User: The target is an ASCH domain-containing protein from an unclassified Vibrio, possibly just one domain of it. How does the starting 94-residue minibinder sit against it?

Target: MKKYHQCYLERYLQTVAKDKPSDSNQVVAEYFCADEYNANTCAQLVLQGTKTATCSLYEAYALDKEELPECGRLTVVLNWDEEPVCIIETTEVTYLPFNQISPEFAYEEGEGDRSYAHWKKSHNEFFQSVCDELGLTWHEEQLIVCERFKRVYG

Starting design: MRIFRLLKKLRKQLFKLKKANPNPDATLTAKAYVFEIDGEEVVVLRVELDGEIKYYEFVEDEDGNAWLEEISEEEFEKYVKEEEILSIFNFKIN

Folding the sequences together gives this model.
């Protein structure tokens, strides 16, 4: 984590009651998606309270030997220029095949018109691109890490 | 350990190359090759954009800033021919 991302996180931590333990030690700083428009748009949707969920490819965590997200994980949400926008805390993690993700979850992701049809089309395209880069075959039965979160700062 | 994070950083740098290209219809394709040399990760790329092929090394400083530094075809070929390739990643940016 860059020093000024850490400084932003520490400003939040100064506002939290010191006797209130976190459920997790996980902290990351990341932007959403993989392009400027979507990263900036998603960061604003989170700041506005419209976006309260996100999903990612389970196999990407396995390839990196990274810890799966857990409740209490803090994310410093970055824009495309890697400037902090807000901080979110993961409140729920579920694992589902892509084709079993609900319209309710798609609505919580807050993107576009918030419809399942829009969500499914855009995420099929996104996960196809991720899999192409990783040398994997994209399939709608692939396991997805589904996170719900709340904005806690910013 | 860092594959997904590395891919995000590489994609960002490749997007910058494409955006700087005067032909907005050009598709960027690239292969990134990962090596471990003397305990350090080295990443080099072969990038095709607008009919031209160029070679780069991915560079990251102590502060977390990253960029692509252009290298010669000869430097690129030396890595690929003389070092053990750990991973190859493919990119396409329309």
């Amino acid at each position: 984590m860059k020093k000024y991302h850490q400084c932003y996180l520490e400003r939040y931590l100064q506002t939290v009651a010191k006797d209130k333990p976190s459920d997790s030690n996980q902290v990351v700083a990341e932007y959403f998606c993989a392009d400027e428009y979507n990263a900036n748009t998603c960061a604003q949707l989170v700041l506005q309270g419209t976006k309260t969920a996100t999903c990612s490819l389970y196999e990407a965590y396995a390839l990196d030997k990274e810890e799966l997200p857990e409740c209490g994980r803090l994310t410093v949400v970055l824009n495309w220029d890697e400037e902090p926008v807000c901080i979110i805390e993961t409140t729920e993690v579920t694992y589902l095949p892509f084709n079993q993700i609900s319209p309710e979850f798609a609505y919580e992701e807050g993107e576009g018109d918030r419809s399942y049809a829009h969500w499914k089309k855009s995420h099929n395209e996104f996960f196809q691109s991720v899999c192409d880069e990783l040398g994997l075959t994209w399939h709608e039965e692939q396991l997805i890490v589904c996170e719900r979160f709340k904005r806690v700062y910013g | 350990m860092r594959i997904f994070r590395l891919l995000k950083k590489l994609r960002k740098q490749l997007f910058k190359l494409k955006k700087a290209n005067p032909n907005p219809d050009a598709t960027l394709t690239a292969k990134a090759y990962v090596f471990e040399i003397d305990g350090e990760e080295v990443v080099v790329l072969r990038v095709e954009l607008d009919g031209e092929i160029k070679y780069y090394e991915f560079v990251e400083d102590e502060d977390g800033n990253a960029w692509l530094e252009e290298i010669s075809e000869e430097e690129f070929e030396k890595y690929v021919k003389e070092e053990e390739i750990l991973s190859i990643f493919n990119f396409k940016i329309n």

Advisor: Mostly through its first helix. Binder Arg5, Lys8, Arg11, Lys12 and Lys19 form salt bridges with target glutamates, while the backbone of Ile3 and Phe4 hydrogen-bonds to target Asp64. Binder Phe4, Leu7 and Phe15 rest against target Ala60, Leu134 and Trp80 respectively, and Phe91, in the fifth strand, meets target Glu133.

All structures here, and all verdicts on binding, are computed rather than measured. Each step mutates the binder and is compared with the baseline, the best design so far.

User: What does phenylalanine 15 to glutamine do?

Advisor: Predicted affinity rises, making this the baseline. The ring lay against target Trp80, whereas glutamine hydrogen-bonds to the backbone of target Ala34, suggesting that a polar group suits this spot.

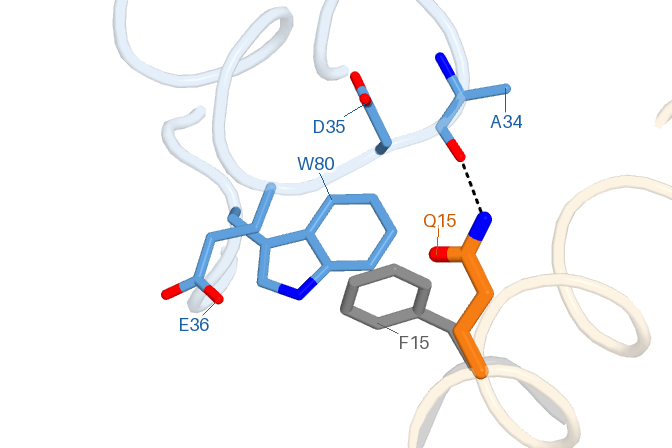
Phenylalanine 15 to glutamine near target Ala34 and Trp80, with the old side chain gray, the new one orange and target residues blue. These views use one predicted model apiece and draw its polar contacts as dashes; the text counts only contacts that most of the models share.

User: And isoleucine 3 to threonine?

Advisor: It is expected to hurt, so isoleucine stays. Both residues make the same backbone hydrogen bond to target Asp64, leaving the loss unexplained by the contacts.

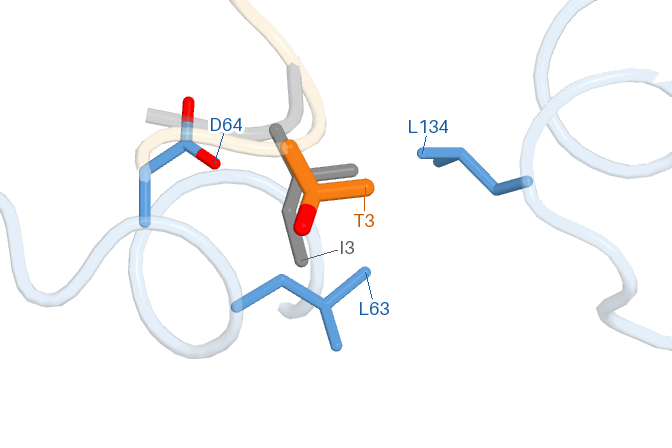
Isoleucine 3 to threonine, with target Leu63, Asp64 and Leu134.

User: What about isoleucine 3 to valine, leucine 7 to valine, lysine 8 to arginine and lysine 12 to alanine together?

Advisor: Predicted affinity falls, and the set is dropped. The binder repositions, losing its backbone bonds to target Asp64, and Val7 only grazes target Glu133 and Leu134. Binder Arg8 keeps contact with target Tyr31 but lacks the salt bridge to Glu30, while Ala12 gives up target Tyr31, Trp80 and Glu82. No single mutation can be blamed.

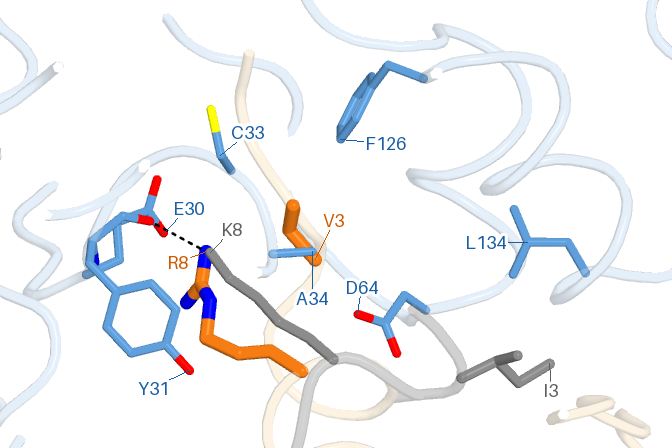
Lysine 8 to arginine and isoleucine 3 to valine, with target Glu30, Tyr31 and Asp64.

User: Lysine 12 to phenylalanine, with glutamine 15 to tyrosine?

Advisor: The pair is predicted to be severely damaging and is discarded. No reliable binding arrangement emerges. Losing binder Lys12's salt bridge to target Glu82 or Gln15's bond to target Ala34 could contribute.

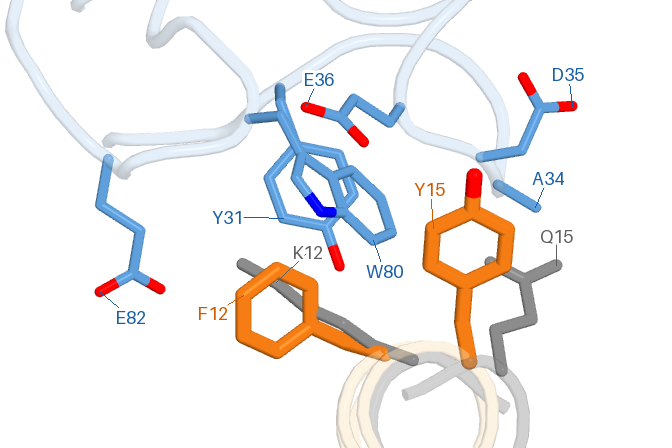
Lysine 12 to phenylalanine and glutamine 15 to tyrosine, with target Ala34, Trp80 and Glu82.

User: How do lysine 8 to tyrosine and phenylalanine 91 to glutamate fare?

Advisor: Predicted affinity falls sharply, so the baseline stands. The binder cannot be placed with confidence. The pair removes a positive charge beside target Glu30 and adds a negative one where the ring met target Glu133, both plausibly unwelcome on this acidic surface.

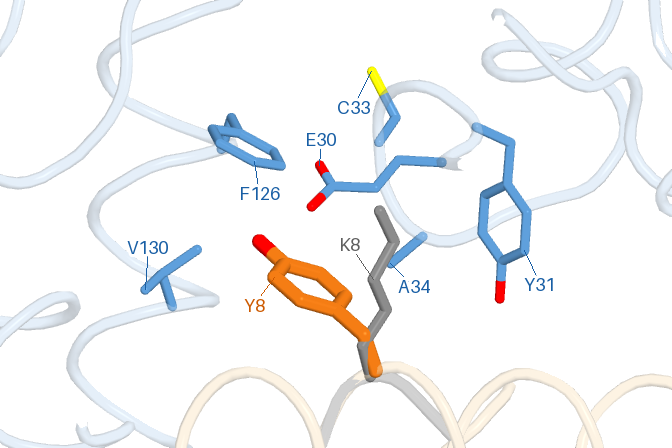
Lysine 8 to tyrosine, with target Glu30 and Tyr31.

User: Suppose phenylalanine 91 to glutamate comes with isoleucine 3 to lysine, phenylalanine 4 to tyrosine and phenylalanine 89 to isoleucine?

Advisor: That is predicted to diminish binding and is not kept. Binder Lys3 and Tyr4 gain contact with target Leu134, and position 89 still just brushes target Glu133. However, binder Glu91 sits near that same glutamate's like charge, and binder Arg2 and Arg5 lose salt bridges to target Glu66 and Glu30. These costs may outweigh the gains.

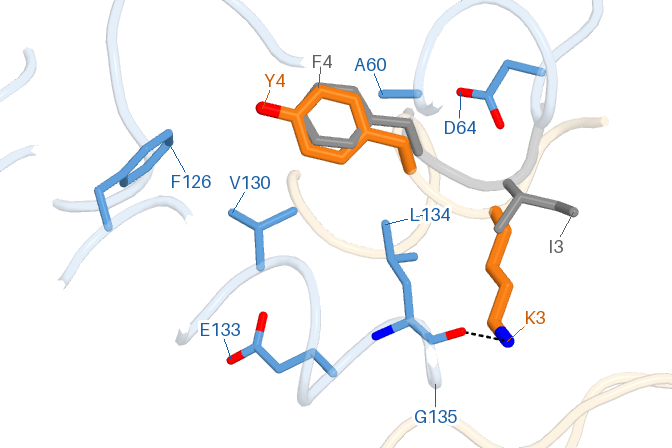
Phenylalanine 4 to tyrosine and isoleucine 3 to lysine, with target Ala60, Asp64 and Leu134.

User: Arginine 5 to glutamine, plus valine 43 to threonine?

Advisor: They are predicted to be tolerated, with no gain, so the baseline is unchanged. Binder Gln5 retains a backbone bond to target Asp64 but forfeits salt bridges to Glu30 and Glu66, which therefore seem dispensable. Position 43, in the second strand, has no lasting target contact either way.

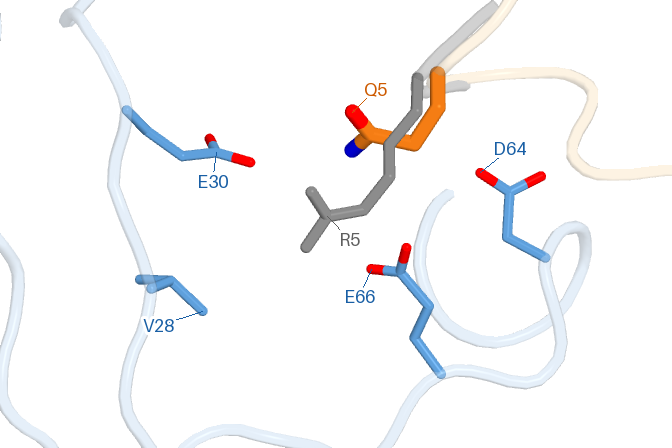
Arginine 5 to glutamine, with target Glu30, Asp64 and Glu66.

User: What happens with lysine 12 to isoleucine alone?

Advisor: It is expected to hurt greatly, so lysine stays. No dependable model of the complex results. Lysine lies along target Tyr31 and Trp80, hydrogen-bonds to Trp80's backbone and pairs with Glu82. Its long chain and charged tip probably both matter, consistent with the alanine and phenylalanine variants.

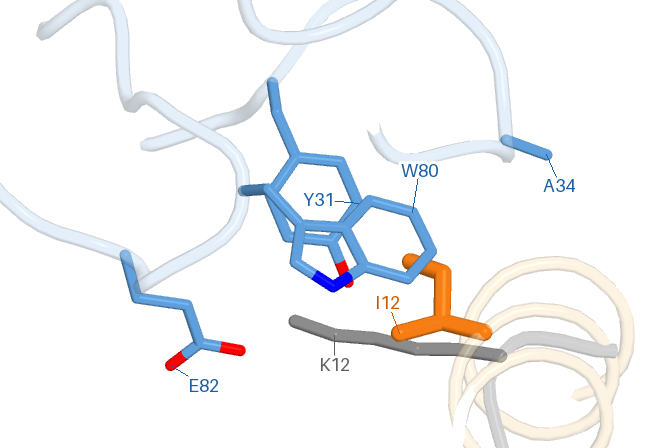
Lysine 12 to isoleucine, with target Tyr31, Trp80 and Glu82.

User: And phenylalanine 89 to leucine?

Advisor: This is predicted to boost binding and becomes the baseline. The ring hardly reached target Glu133, but leucine nestles against target Leu134, and binder Asn90 gains a backbone-to-backbone hydrogen bond with Glu133. The strand seems better seated, although binder Arg2 loses its hold on target Asp64 and Glu66.

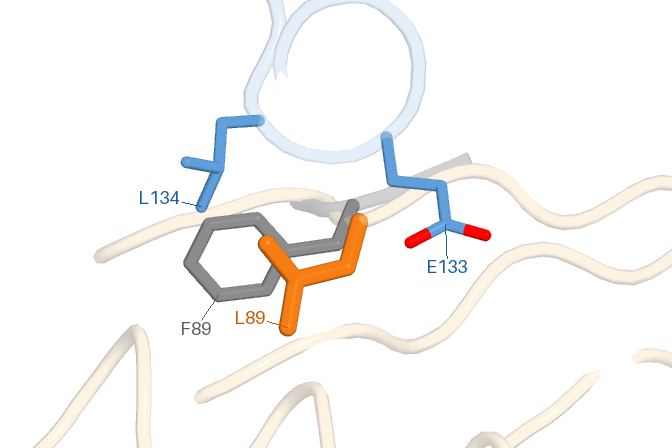
Phenylalanine 89 to leucine, with target Glu133 and Leu134.

User: What about phenylalanine 4 to glycine?

Advisor: Predicted affinity falls, and glycine is rejected. The ring covered target Ala60 and Val130, whereas glycine only skims target Asp64 and Glu66. Lost hydrophobic contact, and perhaps a looser helix, could explain it, despite a new hydrogen bond from binder Arg11 to target Ser129.

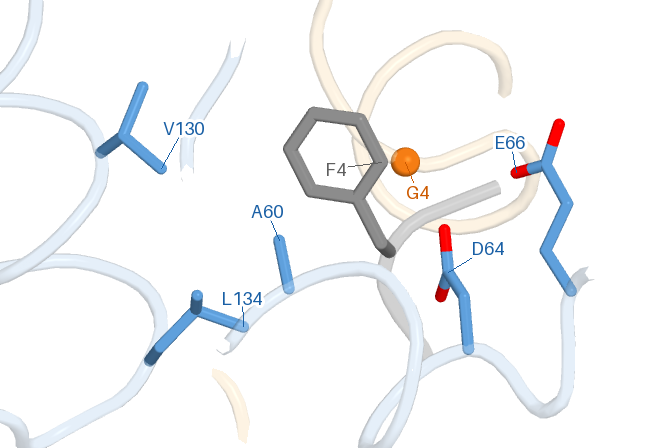
Phenylalanine 4 to glycine, with target Ala60, Asp64 and Val130.

User: Lysine 9 to arginine, with serine 87 to isoleucine?

Advisor: Predicted affinity holds about level, so neither is adopted here. Previously unengaged, these positions now lightly touch target Tyr31 and Leu63 respectively. Binder Ile3 gains contact with target Asp64, but Phe4 loses its bond there, and binder Gln15 leaves target Ala34 and Asp35.

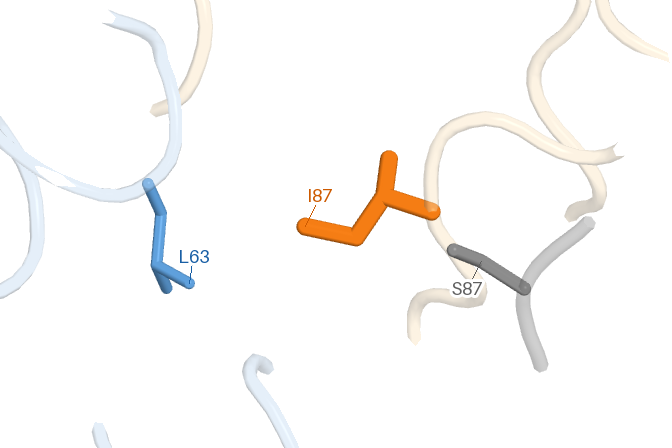
Serine 87 to isoleucine, with target Leu63.

User: Isoleucine 3 to alanine and leucine 89 to tyrosine?

Advisor: Together they are predicted to diminish binding greatly and are set aside. Binder Tyr89 still meets target Leu134, but the binder sits differently: Ala3 trades target Leu63 and Asp64 for Phe126, and binder Met1 reaches target Cys33 and Thr54. Binder Phe4 loses its bond to target Asp64, and Arg11 leaves target Ala34. Either mutation could drive the rearrangement.

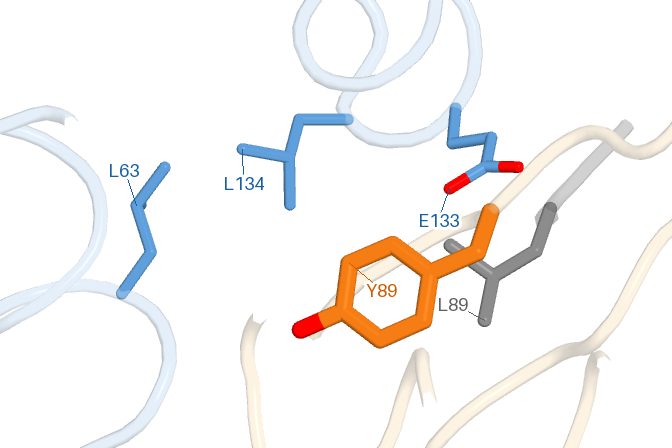
Leucine 89 to tyrosine, with target Leu63, Glu133 and Leu134.

User: What if phenylalanine 4 to leucine and glutamate 36 to arginine join lysine 9 to arginine and serine 87 to isoleucine?

Advisor: The combination is predicted to be advantageous, and all four enter the baseline. Binder Leu4 keeps target Ala60 but releases Val130 and Asp64. Binder Arg9 and Ile87 again make only glancing contacts, and position 36, in the first strand, remains unengaged. Binder Lys8 gains a backbone bond to target Tyr31 and Arg2 leans on target Glu66, while Lys19 loses its salt bridge to the target's Glu36. The earlier neutral pair hints that Leu4 or Arg36 matters, but neither is isolated.

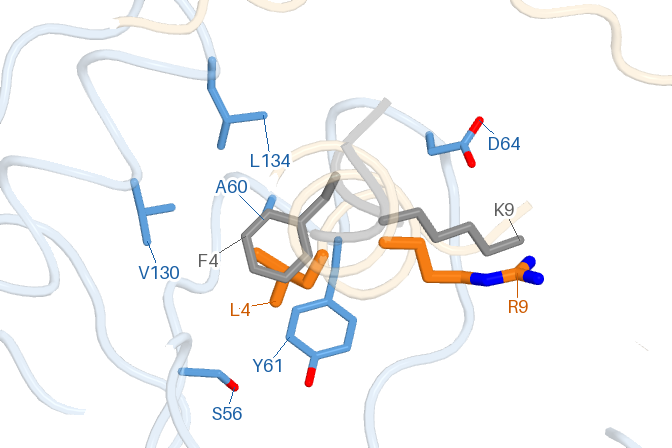
Phenylalanine 4 to leucine and lysine 9 to arginine, with target Ala60, Tyr61 and Val130.

User: Phenylalanine 91 to glycine?

Advisor: Predicted affinity falls, so phenylalanine remains. Its ring lies against target Glu133, and glycine offers nothing in its place, suggesting that this contact is useful.

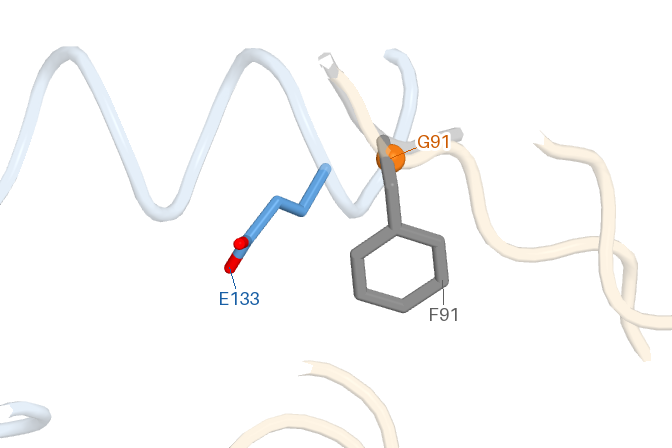
Phenylalanine 91 to glycine, with target Glu133.

User: And arginine 2 to glutamate?

Advisor: It is predicted to be tolerated without improving on the baseline, which stays. This loop position still touches target Glu66, and binder Ile3 takes over the backbone bond to it. Positive charge seems unnecessary here.

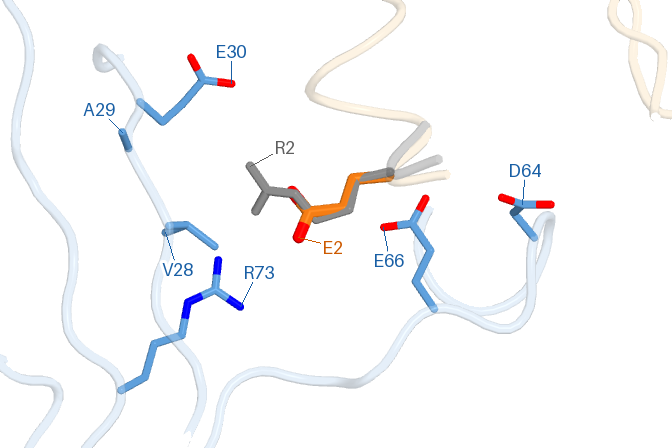
Arginine 2 to glutamate, with target Asp64 and Glu66.

User: How about arginine 2 to serine with arginine 5 to glutamine?

Advisor: The pair is expected to help and becomes the baseline. Binder Ser2 touches target Glu66, without the former backbone bond. Binder Gln5 keeps a bond to target Ala29's backbone and swaps the Glu30 salt bridge for a hydrogen bond. Binder Arg9 now meets target Tyr31 and forms salt bridges with Glu30 and Glu82, perhaps because there is less competing positive charge nearby.

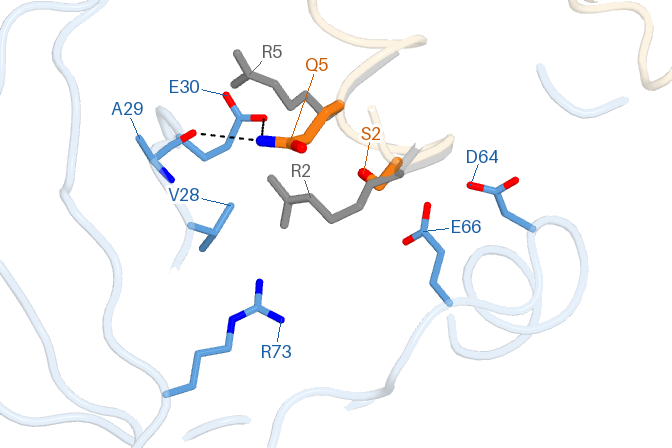
Arginine 2 to serine and arginine 5 to glutamine, with target Ala29, Glu30 and Glu66.

User: Arginine 9 to leucine and arginine 11 to tyrosine?

Advisor: Predicted affinity falls steeply, and both arginines stay. No trustworthy placement is found. Neither replacement can supply the salt bridges to target Glu30, Glu82 and Glu133, a likely cause, though their separate effects are unknown.

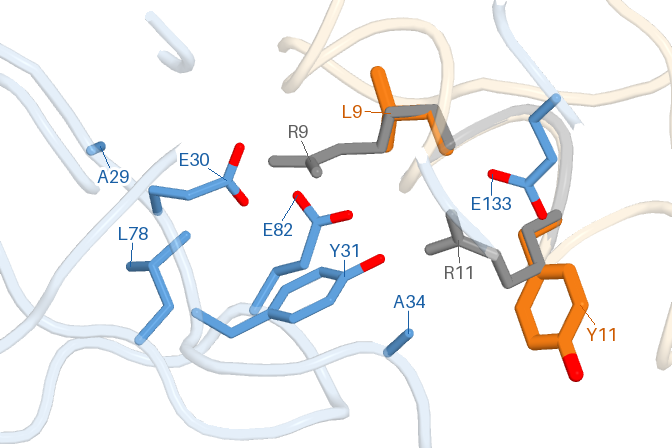
Arginine 9 to leucine and arginine 11 to tyrosine, overlaid on the baseline's pose, with target Glu30, Glu82 and Glu133.

User: Which design comes out best?

Advisor: The one carrying Ser2, Leu4, Gln5, Arg9, Gln15, Arg36, Ile87 and Leu89. Its predicted binding is far better than the starting design's, and its interface is modelled confidently.

Final design: MSILQLLKRLRKQLQKLKKANPNPDATLTAKAYVFRIDGEEVVVLRVELDGEIKYYEFVEDEDGNAWLEEISEEEFEKYVKEEEILIILNFKIN

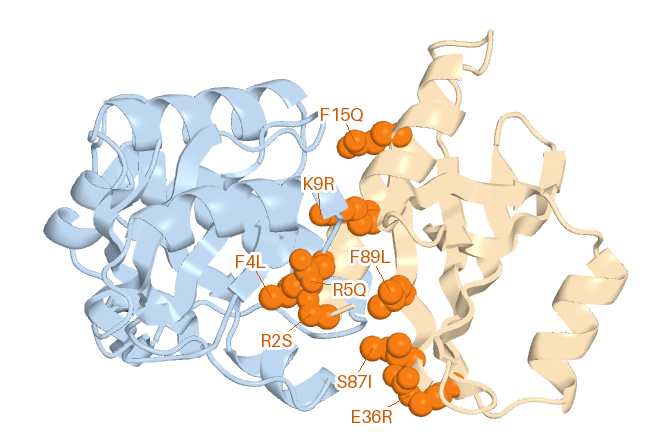
The whole final complex, with the target pale blue, the binder pale orange and side chains that differ from the start as orange spheres.

User: So what does this target want from a binder?

Advisor: The predictions favor a helix with long, positive side chains facing the target's glutamates. The clearest case is binder Lys12, against target Trp80 and Glu82. Binder Arg9 pairs with target Glu30 and Glu82, Arg11 with Glu133, and Lys8 lies along Glu30 and Tyr31, though these three were only changed in combinations. Binder positions 2 and 5 can be neutral and polar.

They also favor hydrophobic side chains alongside: binder Ile3 and Leu4 by target Ala60, Leu7 by target Leu134, and Phe91 by target Glu133, whose backbone bonds to binder Asn90. Glutamine at binder position 15 and leucine at 89 are preferred to phenylalanine, although neither keeps a clear target contact in the final model.

In the binder, the predictions argue against glycine at 4 or 91, threonine at 3, and above all a nonpolar replacement for Lys12. Less certainly, they disfavor glutamate at 91 and stripping the positive charges from 8, 9 and 11.